The starting design is a nanobody directed at a DUF2004 domain-containing protein from Streptomyces. It sits with its three binding loops, CDR1 to CDR3, against a largely hydrophobic patch. All structures and outcomes here are computed, so each verdict reflects a predicted interface and no measured affinity.

Target sequence: MLLLGTGDRVQARRLLPRLRRAVEDSAVLQQRAVEAVVHRFSTAPPTEEELTQSHADLLLDTVVVDDEREVVLHLNDSCGEHIMDGYWPAVRFDAQNQVADVTIET

Starting nanobody, numbered sequentially along the chain: QVQLVESGGGLVQAGGSLRLSCAASGITVENFAMAWYRQDPGKQRALVARIKFGDSTTYDDSVKGRFTISRDNAKNTVHLQMNSLKPEDTAVYYCNARPFFSSADYWGQGTQVTVSS

The two are predicted to dock like this:
């Protein structure tokens, strides 16, 4: 799913270029997002098994652009024996597609 | 390397209390689902208590109101306060760590709890 974080037509036009770039870069962003979640919520460093399993289990659900420079990827925890019912990770990227924040959403 | 080290087990009379501790290294207990399991001879390990993201807790029905799981993030430890102990609480107790978004498990070596009548 692709979302703009505004109902205003003028603001939506300002956000579209960032959304377009995020879609074009989505494979890299998804890989970085999964790795950021694993690094935040697993061993330091993560094991190879944890990384492989997390890439299989954490799937990109929604791309949200609510700022001209940043993008947020929401991941779906639907493919494994996860214990986080009703919660999902989200990863915010800066203008250079680097991880700026990892959060847990409800 | 993940290491979970249990302590605080031992022999106690029925009606008594014990406090189990799990010291973790290689993980941050705040970022994992932490749990205590018990194992009876010849049986599979059974969940006793779990503390999850945001300190949400779950308990086996047999221990509700008697046992309390807690987390000390500053010391990177997890505790099980065991009150009103009964002989049937006798078992080996294991600390368990599970990442929030992975099914990988990490286990301690266990601590014996023995409750005499």
């Amino acid at each position: 799913m692709l979302l703009l974080g505004t109902g205003d037509r003028v603001q939506a036009r300002r956000l579209l270029p960032r959304l377009r770039r995020a879609v074009e870069d989505s494979a890299v962003l998804q890989q970085r997002a999964v790795e950021a979640v694993v690094h935040r919520f697993s061993t330091a460093p993560p094991t190879e098994e944890e990384l492989t399993q997390s890439h299989a289990d954490l799937l990109l659900d929604t791309v949200v652009v609510d700022d001209e420079r940043e993008v947020v990827l929401h991941l779906n925890d639907s493919c494994g024996e996860h214990i986080m019912d009703g919660y999902w990770p989200a990863v915010r990227f800066d203008a250079q597609n680097q991880v700026a924040d990892v959060t847990i959403e409800t | 390397q993940v290491q979970l080290v249990e302590s605080g087990g031992g022999l106690v009379q029925a009606g008594g209390s014990l406090r189990l501790s799990c010291a973790a290294s290689g993980i941050t207990v705040e970022n994992f689902a932490m749990a205590w399991y018990r194992q009876d001879p010849g049986k599979q390990r059974a969940l006793v208590a779990r503390i999850k993201f945001g300190d949400s807790t779950t308990y086996d029905d047999s221990v509700k109101g008697r046992f309390t799981i807690s987390r000390d993030n500053a010391k990177n430890t997890v505790h099980l306060q065991m009150n009103s102990l009964k002989p049937e609480d006798t078992a080996v107790y294991y600390c368990n760590a599970r990442p929030f978004f992975s099914s990988a498990d990490y286990w301690g070596q266990g601590t014996q709890v023995t409750v005499s009548s």

In CDR3, Phe101 reaches the target's Val37, Phe41, Leu58, Asp77, Met84, Pro89 and Ile104, while its neighbour Phe100 lies against Phe41 and Met84. Phe53 in CDR2 meets the target's Met84 and Ile104, and Asn31 in CDR1 hydrogen-bonds to the backbone of the target's Arg40. This is the initial working design, which gives way only when a variant improves on it.

## Round 1: positions 27, 100 and 101

With valine in place of Ile27, leucine in place of Phe100 and glutamate in place of Phe101, the nanobody comes out behind in the prediction. Both phenylalanines lie against the target's Phe41 and Met84, whereas the variant cannot be placed reliably. Putting a charge among nonpolar side chains is a plausible cost, though the substitutions are not tested separately.

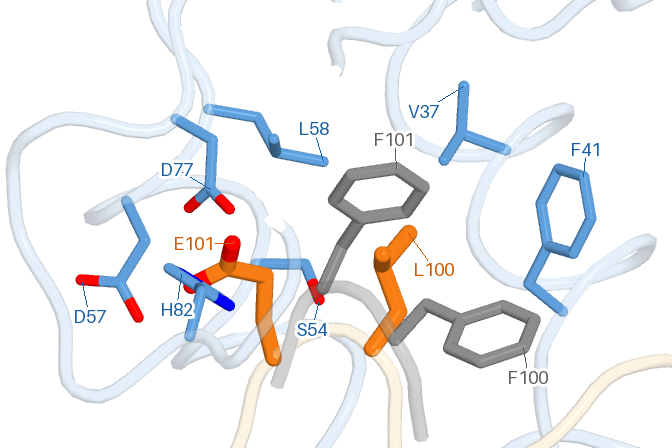
Glu101 and Leu100 are overlaid on the earlier pose near the target's Val37, Phe41 and Leu58, with old side chains gray, new ones orange and target residues blue. Dashes in these pictures mark polar contacts in a single prediction; the description keeps to bonds found in a majority of the models.

## Round 2: position 98

Glutamate in place of Arg98 comes out behind in the prediction. The CDR3 arginine only grazes the target's Ile83, yet reversing its charge leaves no dependable pose. So faint a contact does not explain the loss.

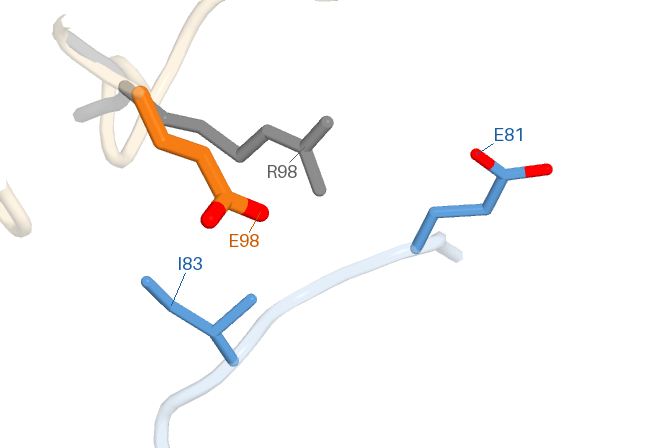
Glutamate in place of Arg98 is overlaid on the earlier pose beside the target's Glu81 and Ile83.

## Round 3: positions 31, 32 and 53

Arginine in place of both Asn31 and Phe32, with glycine in place of Phe53, falls behind in the prediction. Asn31 touches the target's Arg40 and Phe41, and Phe32 its Ser42 and Thr43. The variant's position is uncertain, perhaps because it brings positive charge near that Arg40 while removing the ring that covers the target's Met84.

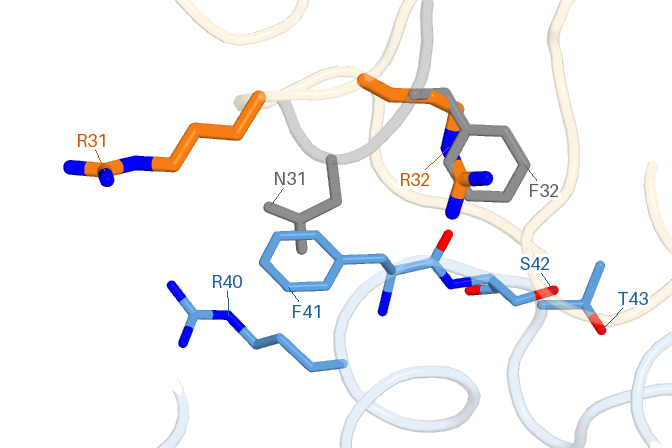
Arg31 and Arg32 are overlaid on the earlier pose along the target's Arg40, Phe41, Ser42 and Thr43.

## Round 4: positions 32, 98 and 100

This round puts tyrosine in place of Phe32, leucine in place of Arg98 and glycine in place of Phe100, and the prediction ranks it behind. No clear binding arrangement emerges. Glycine has no side chain to lay against the target's Phe41 and Met84 and also loosens a loop, either of which may contribute.

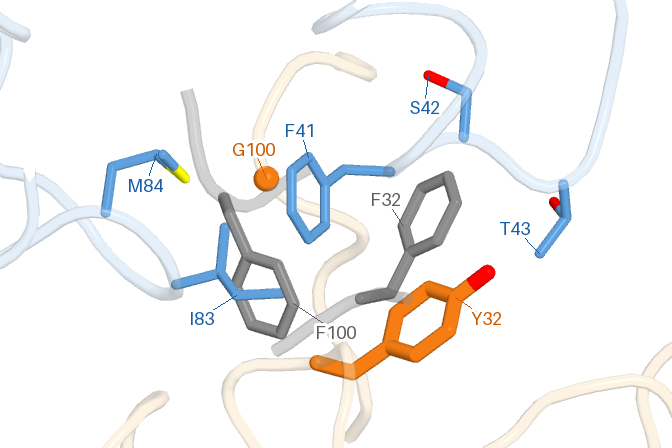
Gly100 and Tyr32 appear with the target's Phe41, Ser42, Thr43 and Met84.

## Round 5: positions 52, 53 and 103

Aspartate in place of Lys52, histidine in place of Phe53 and valine in place of Ser103 together come out behind in the prediction. The variant has no trustworthy placement. Histidine is a more polar partner for the target's Met84 and Ile104, and valine cannot reproduce the serine's hydrogen bond to the target's Gln53, so there are several possible causes.

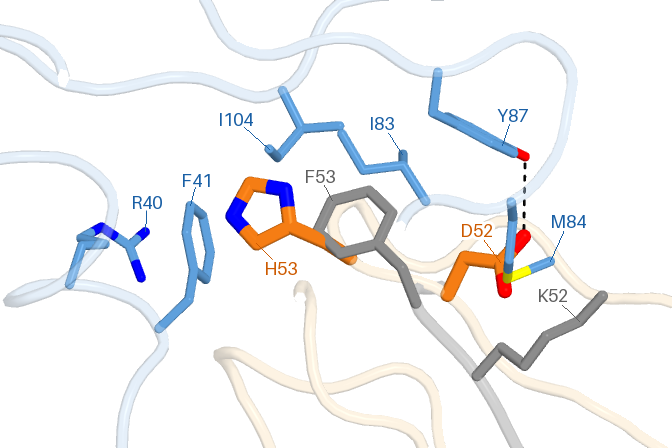
His53 and Asp52 are drawn with the target's Ile83, Met84, Tyr87 and Ile104.

## Round 6: position 101

Serine in place of Phe101 lands behind in the prediction. The ring spans a nonpolar surface including the target's Val37, Phe41 and Leu58, and without it the pose is unresolved. This lone substitution suggests that a small polar side chain covers too little of that surface.

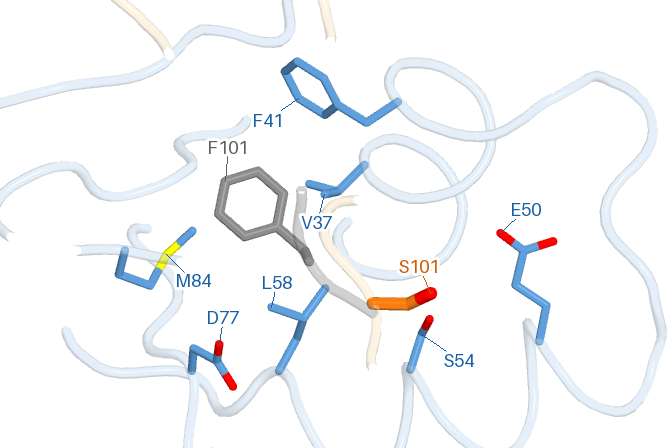
Serine in place of Phe101 appears with the target's Val37, Phe41, Leu58 and Met84.

## Round 7: position 53

The prediction puts isoleucine in place of Phe53 behind the working design. The contacts with the target's Met84 and Ile104 give way to an uncertain pose. Since isoleucine is also hydrophobic, the phenyl ring's reach or flat shape probably matters here.

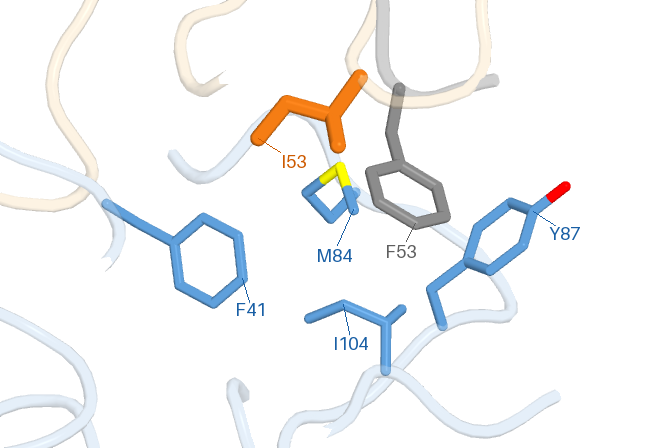
Isoleucine in place of Phe53 is overlaid on the earlier pose near the target's Met84, Tyr87 and Ile104.

## Round 8: positions 50, 100 and 101

A variant with lysine in place of Arg50, arginine in place of Phe100 and leucine in place of Phe101 comes out behind in the prediction. Arg50 only brushes the target's Ile83, but both rings engage its Phe41 and Met84. No reliable pose remains, possibly because a charged group at binder position 100 suits that nonpolar setting poorly.

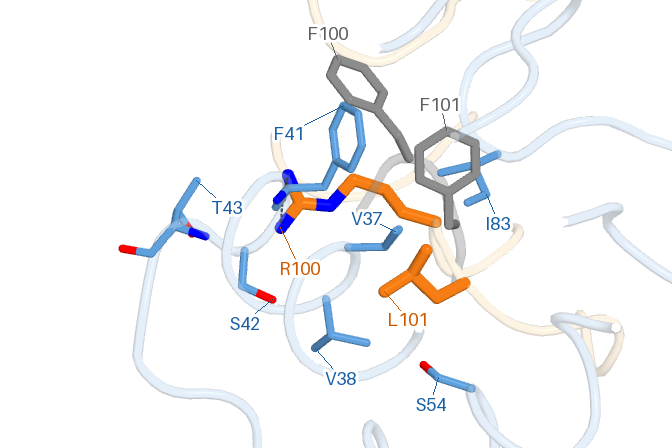
Leu101 and Arg100 are shown with the target's Val37, Val38, Phe41 and Ile83.

## Round 9: positions 26, 32 and 98

Isoleucine in place of Gly26, asparagine in place of Phe32 and lysine in place of Arg98 leave the nanobody behind in the prediction. Of the original residues, only Phe32 makes substantial contact, with the target's Ser42 and Thr43. Losing its bulk, or the glycine's backbone freedom, might explain why the variant finds no definite seat.

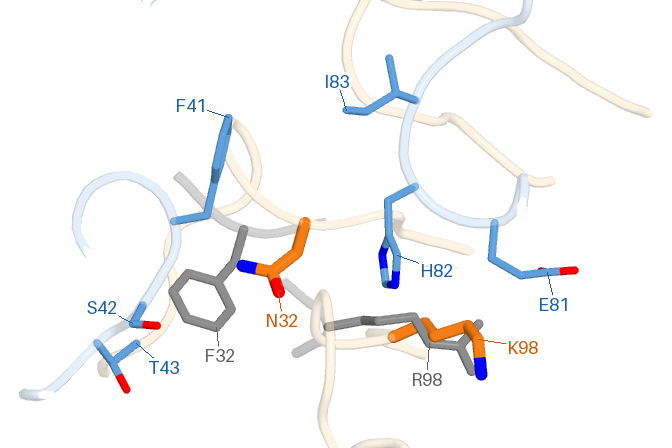
Asn32 and Lys98 appear with the target's Ser42, Thr43, Glu81 and Ile83.

## Round 10: positions 52, 98 and 102

With aspartate in place of Lys52, glutamate in place of Arg98 and asparagine in place of Ser102, the nanobody comes out ahead in the prediction. All three are carried forward.

The old residues only skim the target. Now the pose shifts: Asp52 hydrogen-bonds to the target's Tyr87, and Glu98 rests against its Met84. Asn102 hydrogen-bonds to the backbone of the target's Glu81 and Ile83, while its own main chain pairs with that of the target's His82. An amide, able to donate and accept hydrogen bonds, suits such exposed backbone.

Elsewhere, Arg50 gains a hydrogen bond to the target's Tyr87, and Phe100 trades side-chain packing with the target's Met84 for a backbone hydrogen bond to it and contact with Ile83. Phe32 leaves the target's Ser42, and Phe101 its Pro89. Glu98 lost ground alone and Asp52 did so in other company, so the gain appears to depend on context.

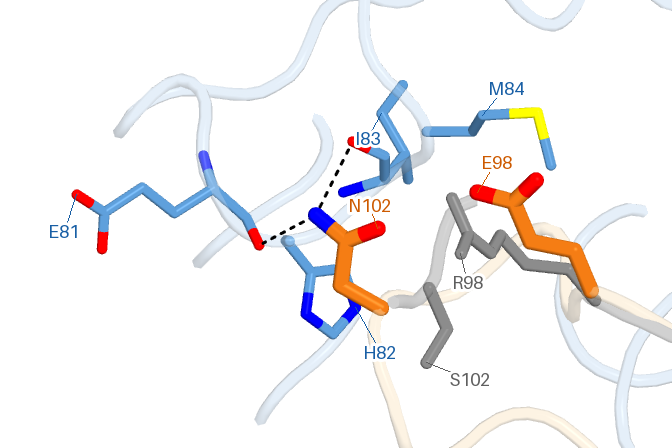
Asn102 and Glu98 are shown beside the target's Glu81, His82, Ile83 and Met84, with the old binder overlaid on the new pose.

## Round 11: positions 31, 98 and 102

Glutamate in place of Asn31, serine in place of Glu98 and valine in place of Asn102 come out far behind in the prediction. The variant cannot be positioned with confidence. It gives up both the amide that bonds to the target's Arg40 and the one that grips the backbone of its Glu81 and Ile83, a role valine's side chain cannot fill.

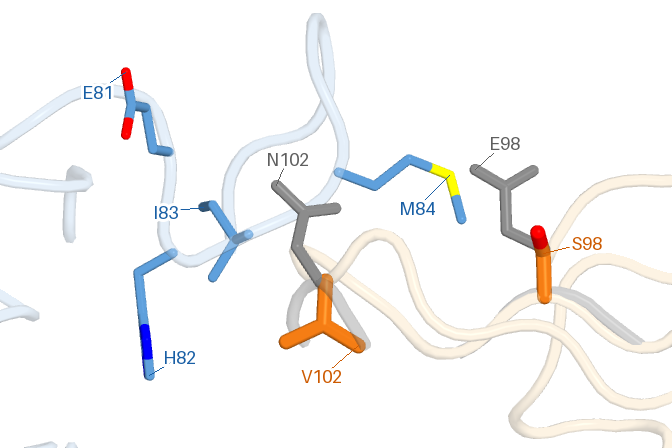
Val102 and Ser98 are overlaid on the earlier pose beside the target's Glu81, His82, Ile83 and Met84.

## Round 12: positions 31, 54 and 100

Combining leucine in place of Asn31, asparagine in place of Gly54 and alanine in place of Phe100 puts the design far behind in the prediction. Gly54 has no steady contact, but Phe100 now lies among the target's Phe41, Ile83, Pro89 and Ile104. Alanine would leave much of that space empty, and leucine cannot offer side-chain hydrogen bonds to the target's Arg40. Either could account for the unsettled pose.

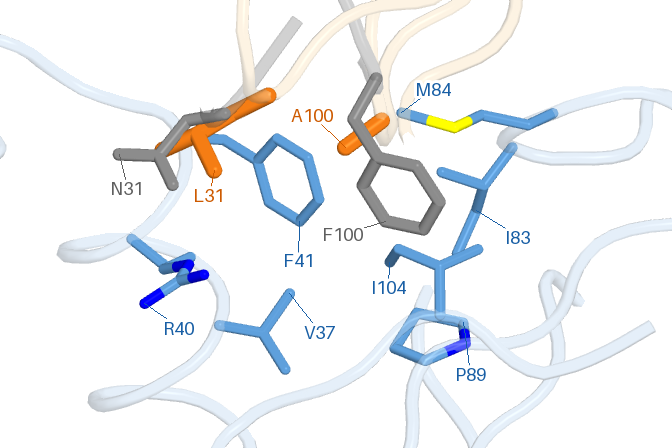
Ala100 and Leu31 are drawn with the target's Arg40, Phe41, Ile83, Pro89 and Ile104.

## Round 13: position 33

Valine in place of Ala33 comes out ahead in the prediction and joins the working design. Both residues touch the target's Met84, so no new partner explains the gain. Valine's extra methyl groups probably fit the flexible methionine more snugly.

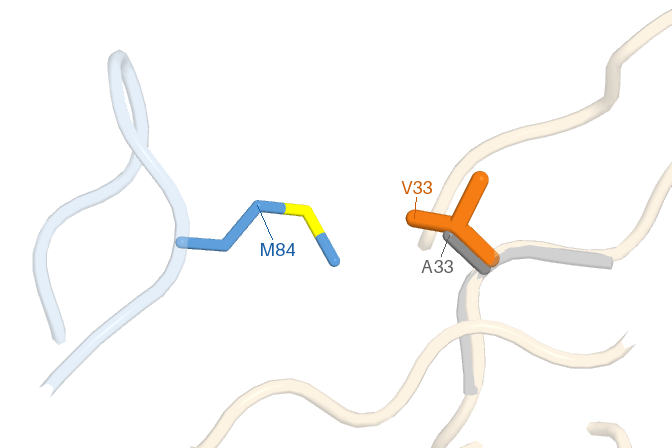
Valine in place of Ala33 is shown with the target's Met84.

## Round 14: positions 32, 33 and 52

Tryptophan in place of Phe32, tyrosine in place of Val33 and glutamate in place of Asp52 drop the design far behind in the prediction. The originals meet the target's Thr43, Met84 and Tyr87, respectively, while the variant has no credible pose. Every replacement is larger, which suggests crowding, and glutamate may overreach the hydrogen bond to that Tyr87.

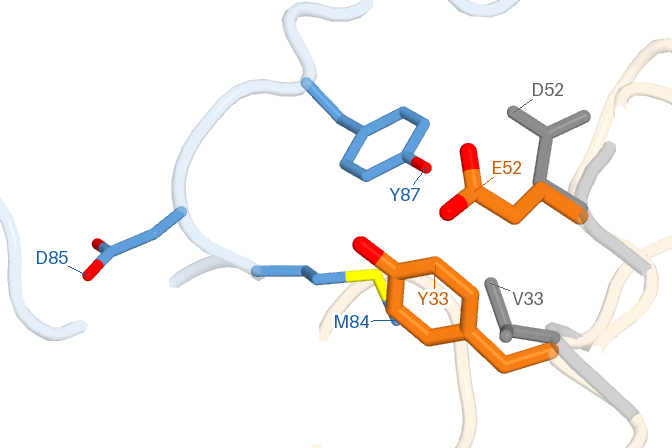
Tyr33 and Glu52 are overlaid on the earlier pose near the target's Met84, Asp85 and Tyr87.

## Round 15: positions 53, 100 and 101

With tryptophan in place of Phe53 and tyrosine in place of both Phe100 and Phe101, the variant comes out far behind in the prediction. All three original rings converge on the target's Phe41, and their replacements yield no well-defined complex. Aromatic character alone seems insufficient, as added bulk and buried hydroxyls may be hard to accommodate.

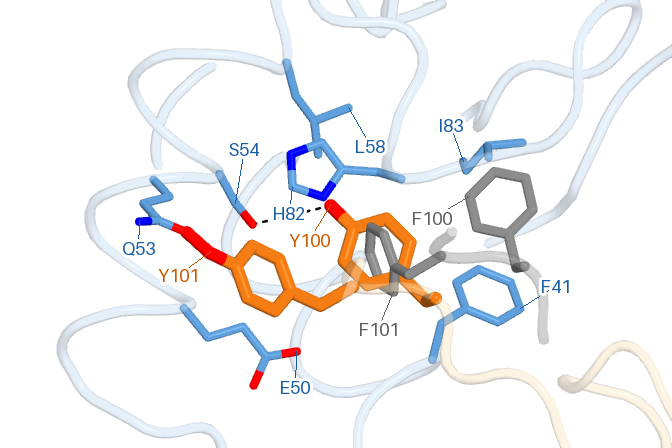
Tyr100 and Tyr101 appear with the target's Phe41, Leu58, His82 and Ile83.

## Round 16: positions 55, 101 and 104

Glycine in place of Asp55, leucine in place of Phe101 and glutamine in place of Ala104 come out ahead in the prediction, and all are kept. Binder positions 55 and 104 make no steady contact before or after. Phe101 touches the target's Val37, Val38, Phe41 and Ile83, whereas leucine keeps only Phe41. The binder's Phe53 loses contact with that same residue, and its framework Val2 reaches the target's Thr43.

These contacts do not readily explain the gain. Leu101 also featured in round 8, so its value may depend on the pose and its neighbours.

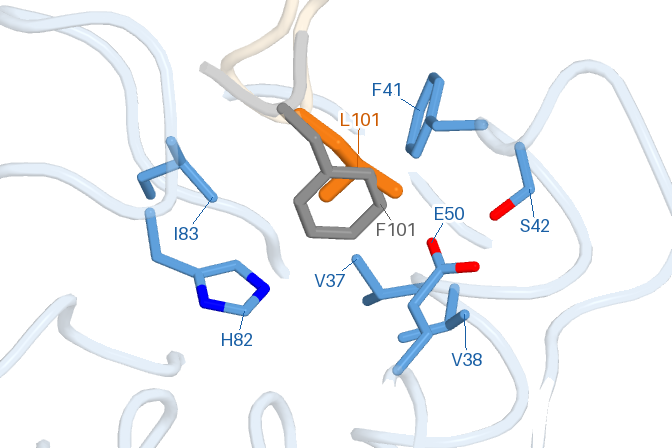
Leucine in place of Phe101 is shown with the target's Val37, Val38, Phe41 and Ile83.

## What the target asks of a binder

The best design overall comes from round 16 and carries Val33, Asp52, Gly55, Glu98, Leu101, Asn102 and Gln104. It stands far ahead of the start in the prediction, although its modelled interface is only moderately confident.

Final sequence: QVQLVESGGGLVQAGGSLRLSCAASGITVENFVMAWYRQDPGKQRALVARIDFGGSTTYDDSVKGRFTISRDNAKNTVHLQMNSLKPEDTAVYYCNAEPFLNSQDYWGQGTQVTVSS

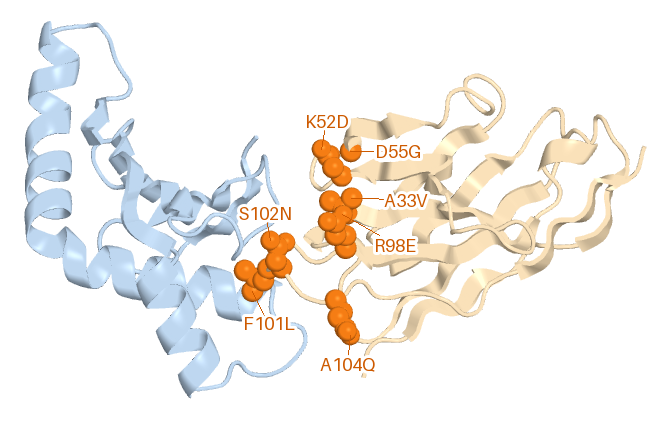
The whole final complex shows the target in pale blue and the binder in pale orange, with side chains that differ from the start as orange spheres.

The predictions favor a closely fitted hydrophobic centre. Phenylalanines at binder positions 53 and 100 together cover the target's Phe41, Ile83, Met84, Tyr87, Pro89 and Ile104. Valine at 33 suits the target's Met84, and a sizeable nonpolar residue at 101 meets its Phe41.

Around that centre, they favor short polar side chains: Asn31 for the target's Arg40, Asp52 for its Tyr87, and Asn102 for the backbone from its Glu81 to Ile83. The binder's Asp52, Glu98 and Asn102 are supported as a set, while its Phe32 and Tyr106 hold the edge at the target's Thr43.

The predictions argue against charged or very small residues at binder positions 100 and 101, replacing Phe53, and enlarging several interface side chains at once. Only the warnings against Ser101 and Ile53, and against Glu98 without its partners, rest on single substitutions.